# Side-chain swaps in a nanobody against 40S ribosomal protein S12

The target is 40S ribosomal protein S12 from Sar: MAEDAPAAAPVATEEVAPAAAATTTEVGKEEVITHLDALKVVLRKSAAINGLRRGLHETAKVLDNGTARLCLLAADCDNPEYVKLIKALCGTKVALLEIESREVLGQWCGLTKFNEEGEVRKAVKTSVAAITDFGEDSKELAILLAHVKKASA

The starting nanobody, numbered sequentially like the target: EVQLVESGGGVVQPGGSLRLSCAASGFTFSSYAMSWVRQAPGKGPEWVSSISKSGRIPLYADSVKGRFTISRDNSKNTLYLQMNSLRPEDTALYYCAKEGPGLLSYDYSSQGTLVTVSS

Modelled complex:
């Protein structure tokens, strides 16, 4: 099976025993933290310090002026011209991560509010976002950066 | 303005070790993450390792994890790469790089330091 998670593994997507295989560096109980789980935390921290831009207009600005660190694009973006523009603006210097849907991306980017019970109060879809400042160092940031660095090239 | 000068390269047999150093000037070293990038003959640049501005979070490419150790000394404005258990495929020109705004963009040194691993 390729390292490409979505396709080929025989139920490999259900190979959860993160402690069972050599799949994690965590100690004690085996807990697999994916780059997507890490991304959720990084997005929250970035938004808290105004390091997050959302929507095509703001994202394109920070890509064009060279302040974007990382770009996110919803896989279900239904405007191919947006996709072409974002990919062109990212080029080879700004990594582009695909997120499964505009709804999920909007939720992770704080275009919703969560009450204390963790329920979504309102969701606004977005096709694209960019991070200009990650905020504080964290384990989640390290996991995300390792993924981005390894996937490049 | 940014100046990065590597040293420590050389010729070594497989299984050997080398320690690379990179002296930095022209910017506030402790404010930026740093990386090692290598380029083998006839190939494009390959990211090797990065380290956070504090030195607390090192990152490694799978091809070098367990063999290479990145570190930094912010009081000396110096980045290091300890390379152990060297293999012929590690042969490359190694560049010190200051990370730029985009996660895949770098300000590279102009020279690099050559590491040759051959039996």
């Amino acid at each position: 099976m390729a390292e490409d998670a979505p396709a080929a593994a025989p139920v490999a997507t259900e190979e959860v025993a993160p402690a069972a295989a050599a799949t994690t560096t965590e100690v004690g109980k085996e807990e697999v933290i994916t780059h997507l789980d890490a991304l959720k935390v990084v997005l929250r921290k970035s938004a808290a310090i105004n390091g997050l831009r959302r929507g095509l207009h703001e994202t394109a600005k920070v890509l064009d002026n060279g302040t974007a660190r990382l770009c996110l694009l919803a896989a279900d973006c239904d405007n191919p011209e947006y996709v072409k523009l974002i990919k062109a603006l990212c080029g080879t210097k700004v990594a582009l991560l695909e997120i499964e849907s505009r709804e999920v991306l909007g939720q992770w980017c704080g275009l919703t509010k969560f009450n204390e019970e963790g329920e979504v109060r309102k969701a606004v879809k977005t096709s694209v976002a960019a991070i200009t400042d990650f905020g504080e160092d964290s384990k989640e940031l390290a996991i995300l950066l390792a993924h981005v660095k390894k996937a490049s090239a | 303005e940014v100046q990065l000068v590597e040293s420590g390269g050389g010729v070594v047999q497989p299984g050997g070790s080398l320690r690379l150093s990179c002296a930095a000037s022209g910017f506030t070293f402790s404010s930026y993450a740093m990386s090692w990038v290598r380029q083998a003959p006839g190939k494009g640049p390959e990211w090797v390792s990065s380290i956070s501005k504090s030195g607390r979070i090192p990152l490694y490419a799978d091809s070098v994890k367990g063999r290479f150790t990145i570190s930094r000394d912010n009081s000396k404005n110096t980045l290091y790469l300890q390379m152990n258990s060297l293999r012929p495929e590690d042969t490359a020109l190694y560049y010190c790089a200051k990370e730029g705004p985009g996660l895949l963009s770098y300000d590279y040194s102009s020279q690099g330091t050559l590491v040759t691993v051959s039996s």

Nothing here is measured in an assay: all structures and effects on binding are a model's predictions.

## Trial 1: E99M and L103E

Together, E99M and L103E are predicted to weaken binding greatly. In the starting binder, Glu99 forms a salt bridge with target Lys149, while Leu103 nestles against target Arg69, Leu70, Phe134, Leu145 and Val148. The variant cannot be placed reliably on the target. One swap removes a charge pair and the other brings a charge to a mostly nonpolar patch, so either could be responsible.

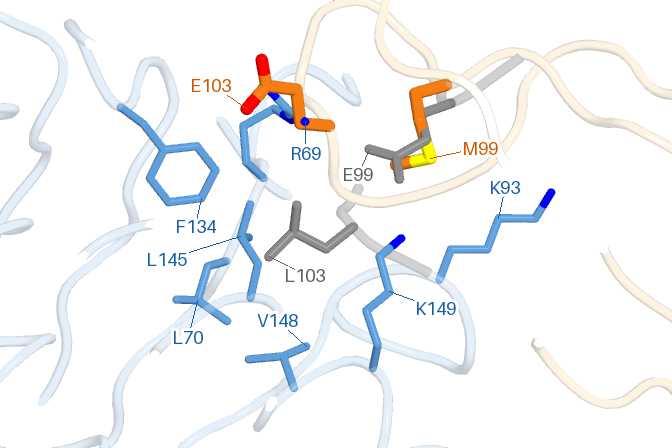
E99M and L103E overlaid on the earlier pose near target Phe134, Leu145 and Lys149, with old side chains gray, new ones orange and target residues blue. In every panel, a dashed line is a polar contact in that particular model; the text follows the consensus of the predictions, so the two can differ.

## Trial 2: S50W and L103E

Pairing S50W with L103E scores far below the start. Binder Ser50 only grazes target Lys149, and the variant has no dependable pose. Tryptophan may crowd that lysine, and glutamate is costly to bury where leucine sat, but this trial cannot separate the effects.

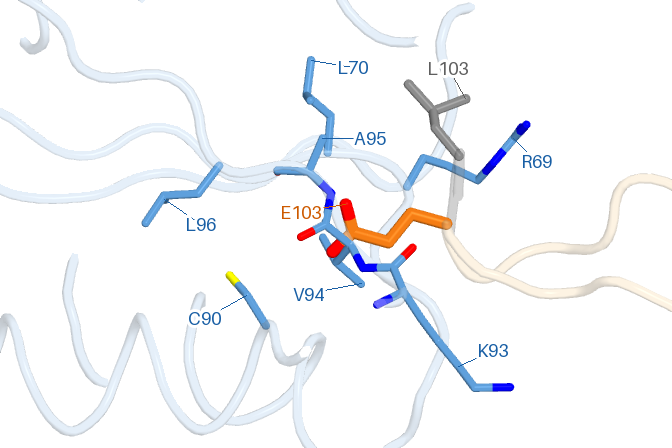
L103E overlaid on the earlier pose, with target Arg69, Leu70 and Lys93.

## Trial 3: L103Q

With L103Q alone, the nanobody is predicted to bind much more weakly than the start. No trustworthy arrangement replaces the contacts of binder Leu103. Glutamine is neutral but polar, which suggests that the patch around target Leu70 and Phe134 needs a hydrophobic partner, and that avoiding charge is not enough.

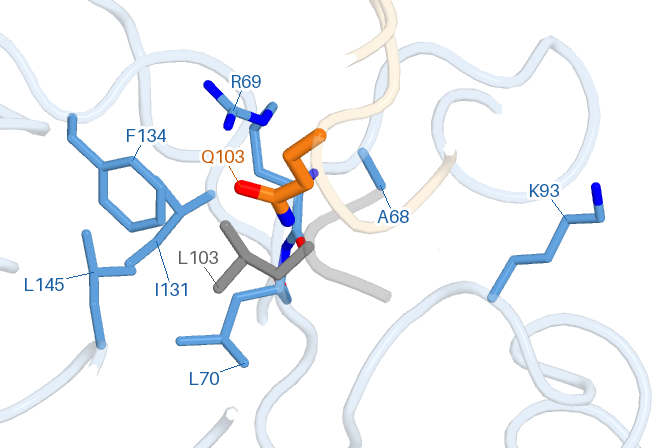
L103Q on the earlier pose, with target Leu70, Phe134 and Leu145.

## Trial 4: P101Q

P101Q scores about level with the start and is not kept. The backbone of binder Pro101 hydrogen-bonds to target Arg69. Glutamine preserves that bond, adds one to the backbone of target Thr67, and rests against both residues. Meanwhile, binder Leu103 loses its contact with target Val148. The gains and the loss may cancel: extra contacts need not improve a design.

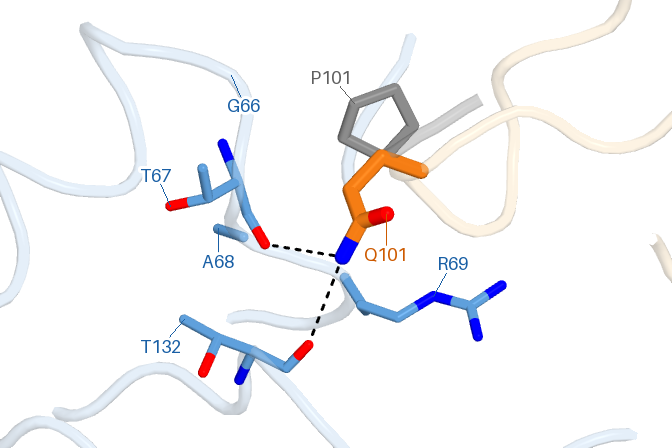
P101Q beside target Thr67 and Arg69.

## Trial 5: P101W and L103Q

The combination of P101W and L103Q is predicted to bind far worse than the start. The model finds no convincing complex, leaving the fate of the backbone bonds to target Arg69 unknown. Since L103Q causes a large drop by itself, this says little about tryptophan at binder position 101.

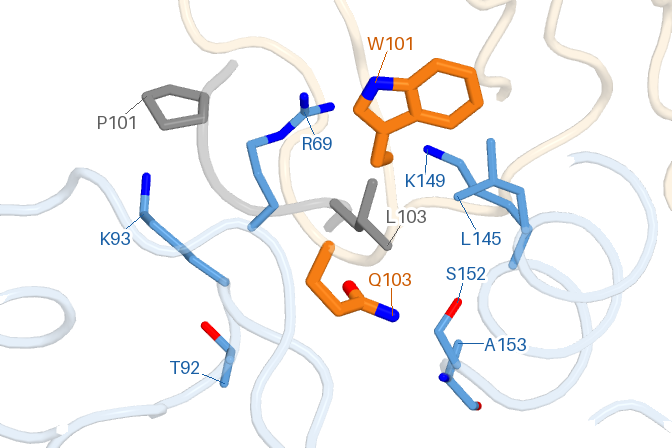
P101W and L103Q on the earlier pose, with target Arg69, Lys93 and Leu145.

## Trial 6: E99M

On its own, E99M scores far below the start. Methionine is roughly as long as glutamate but cannot form the salt bridge to target Lys149, and the binder's placement becomes uncertain. The charge appears to be what matters, and this swap could account for a large drop in trial 1 even without L103E.

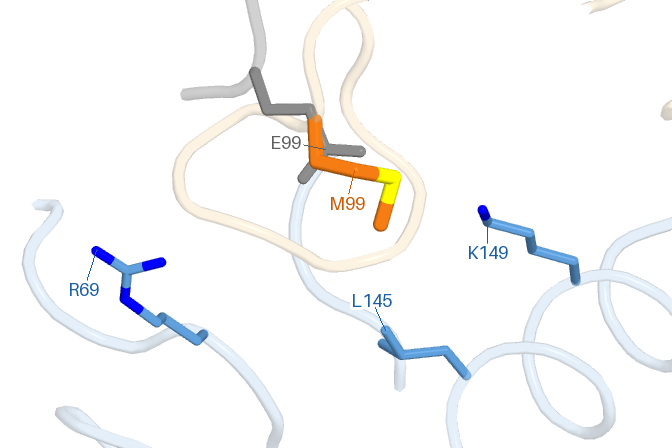
E99M with target Arg69, Leu145 and Lys149.

## Trial 7: L103W

L103W is predicted to weaken binding sharply relative to the start. Tryptophan is largely hydrophobic, yet it yields no reliable pose. Its rigid double ring is probably too big for the space that binder Leu103 fills among target Leu70, Phe134 and Leu145.

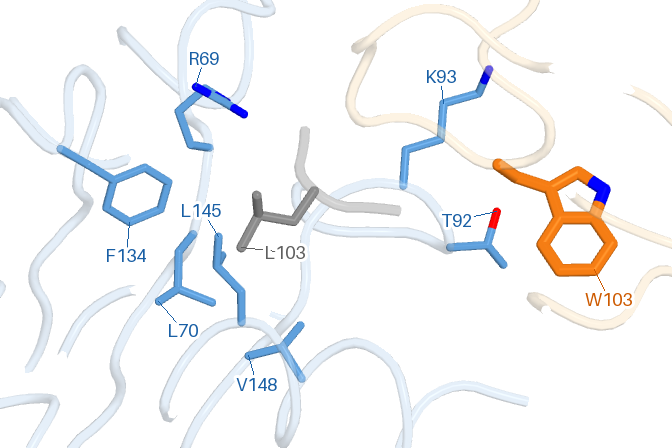
L103W overlaid on the earlier pose, among target Leu70, Phe134, Leu145 and Val148.

## Trial 8: S54Q and P101E

The variant carrying S54Q and P101E scores far below the start. Beforehand, binder Ser54 just brushes target Asp137, and binder Pro101 bonds through its backbone to target Arg69. Afterward, the model cannot settle on a complex. A glutamate near an arginine might look attractive, but the contacts do not explain the result, and neither swap is tested alone.

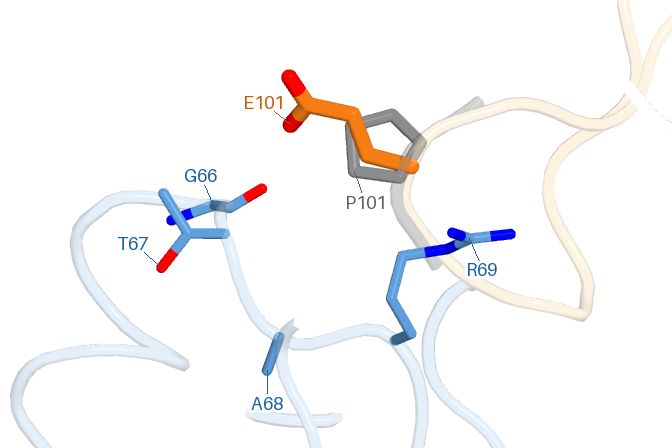
P101E beside target Gly66, Thr67, Ala68 and Arg69.

## Trial 9: L103F

With L103F, the nanobody is predicted to bind far more weakly than the start. Phenylalanine is smaller than tryptophan and entirely nonpolar, but again no credible pose emerges. Since polar and aromatic replacements both fare badly, the site seems to need leucine's size and branched shape as well as its hydrophobicity.

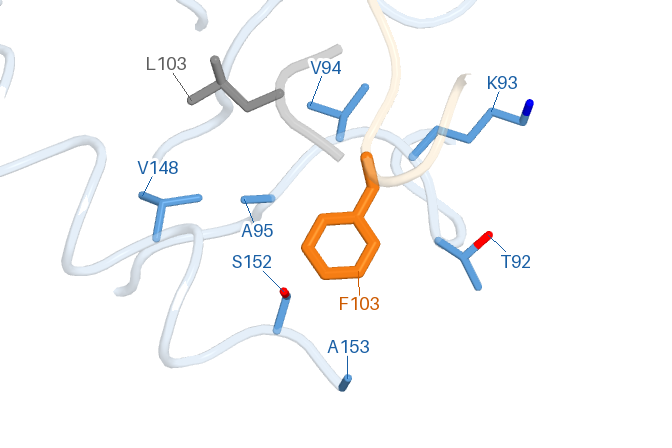
L103F on the earlier pose, with target Lys93, Val148 and Ser152.

## Trial 10: S35E

S35E is predicted to weaken binding greatly compared with the start. Binder Ser35 has only a glancing contact with target Lys149, and the glutamate variant cannot be positioned with confidence. That lysine already pairs with binder Glu99, so another acid may crowd the site or repel the existing partner.

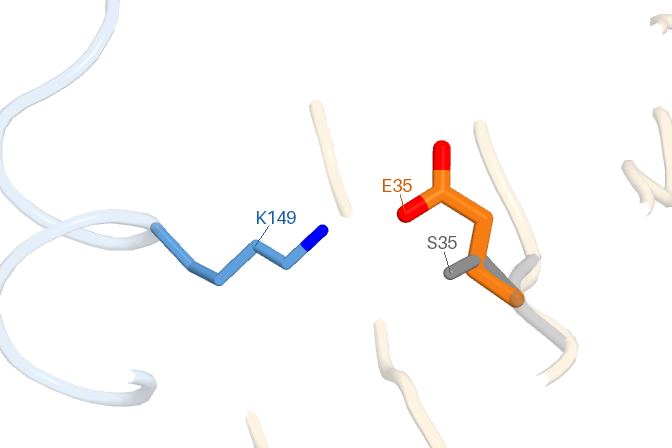
S35E overlaid on the earlier pose, near target Lys149.

## Trial 11: E99R

E99R scores far below the start. The swap puts a positive charge where binder Glu99 paired with target Lys149, and no dependable complex results. Repulsion may contribute, although the neutral methionine in trial 6 suggests that losing the salt bridge is enough.

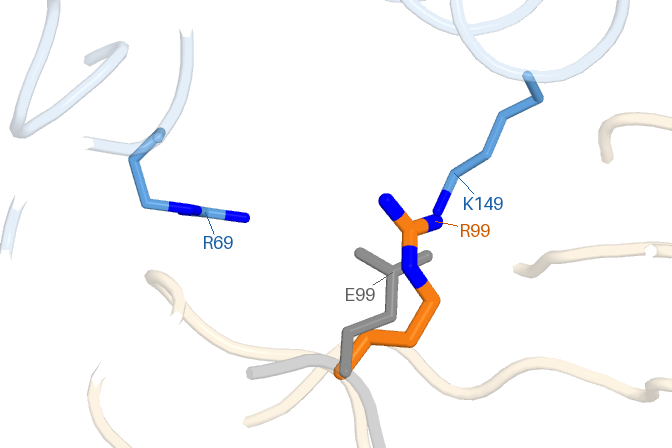
E99R on the earlier pose, with target Arg69 and Lys149.

## Trial 12: I57V

The I57V variant is predicted to bind worse than the start, which remains the best design so far. Binder Ile57 lies against target Asp137 and Ala142. Valine is one carbon smaller and may reach them less well, though its pose is too uncertain to confirm this.

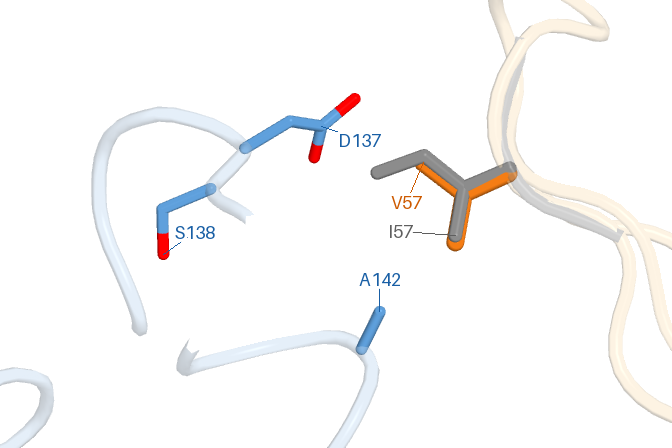
I57V on the earlier pose, with target Asp137, Ser138 and Ala142.

## Trial 13: L59I

L59I is predicted to strengthen binding, and this variant becomes the best design so far. Like leucine, isoleucine touches Ala142, Leu145 and Ala146 on a target helix. Elsewhere, binder Ser54 gains a hydrogen bond to target Asp137. Moving the side chain's branch closer to the backbone may subtly reseat the binder against the helix.

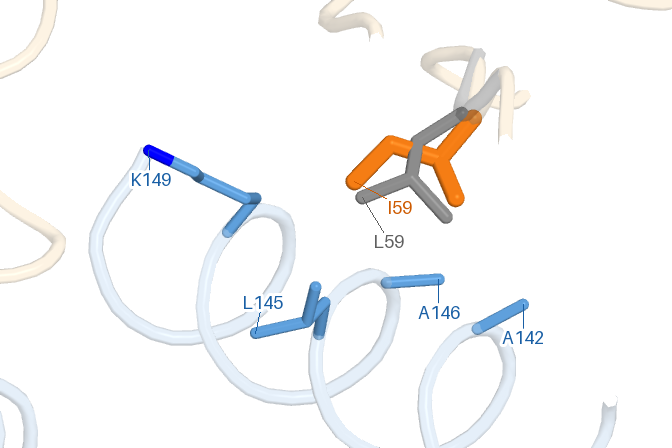
L59I, with the old binder overlaid on the new pose, beside target Ala142, Leu145 and Ala146.

## Trial 14: K53S

Added to the L59I design, K53S scores above it and is carried forward. Neither lysine nor serine at binder position 53 makes a lasting contact with the target, so the contacts do not explain the gain.

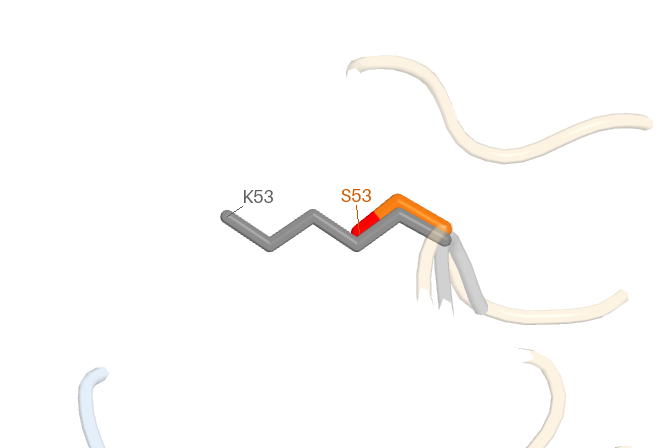
K53S, with no target residue near enough to be drawn.

## Trial 15: I57L and S105D

With I57L and S105D added, the nanobody is predicted to bind more tightly than the best design so far, and both swaps are kept. Binder Ile57 by now touches target Asp137, Leu141 and Ala142, and leucine does the same. Binder Asp105 retains serine's packing and backbone hydrogen bond with target Lys93 and adds a salt bridge to it. Binder Pro45 and Trp47 also gain contacts with target Ala153 and Ala146, respectively. The new charge pair is a plausible contributor, but neither swap is isolated.

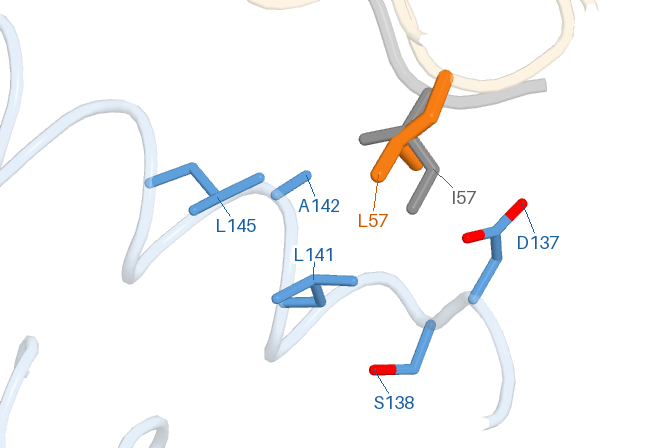
I57L beside target Asp137, Leu141 and Ala142.

## The final design: K53S, I57L, L59I and S105D

The best design overall carries these four swaps. It scores far above the start, and its interface is predicted with confidence.

Its sequence is: EVQLVESGGGVVQPGGSLRLSCAASGFTFSSYAMSWVRQAPGKGPEWVSSISSSGRLPIYADSVKGRFTISRDNSKNTLYLQMNSLRPEDTALYYCAKEGPGLLDYDYSSQGTLVTVSS

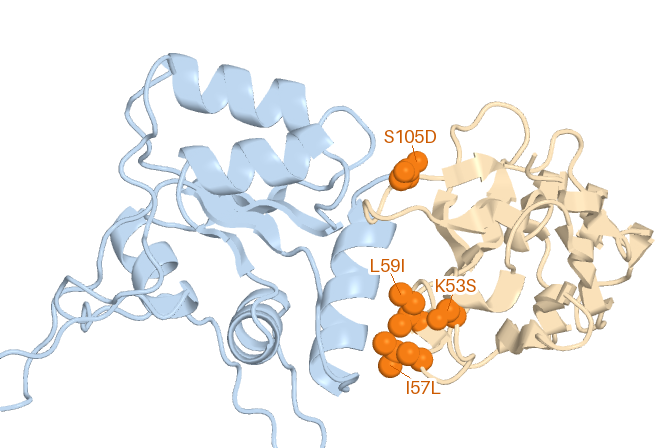
The whole final complex, with the target pale blue, the binder pale orange and the side chains changed by K53S, I57L, L59I and S105D as orange spheres.

## What this target wants from a binder

Above all, the predictions favor leucine at binder position 103, fitted against target Leu70, Phe134, Leu145 and Val148, and glutamate at binder position 99, paired with target Lys149.

Around these, they favor aliphatic side chains along the target helix that holds Ala142, with binder Leu57 and Ile59 the best combination tried. In that design, acids meet other target lysines: binder Asp62 pairs with Lys150, and binder Asp105 with Lys93. The backbone of binder residues 103 to 105 hydrogen-bonds to that of target Arg69 and Lys93. Binder position 101 accepts proline or glutamine, and position 53 scores better with serine than with lysine.

The predictions argue against polar or aromatic residues at binder position 103, losing the acid at 99, and shrinking 57 to valine. They also disfavor glutamate at binder position 35, so a nearby target lysine is not reason enough to add a negative charge.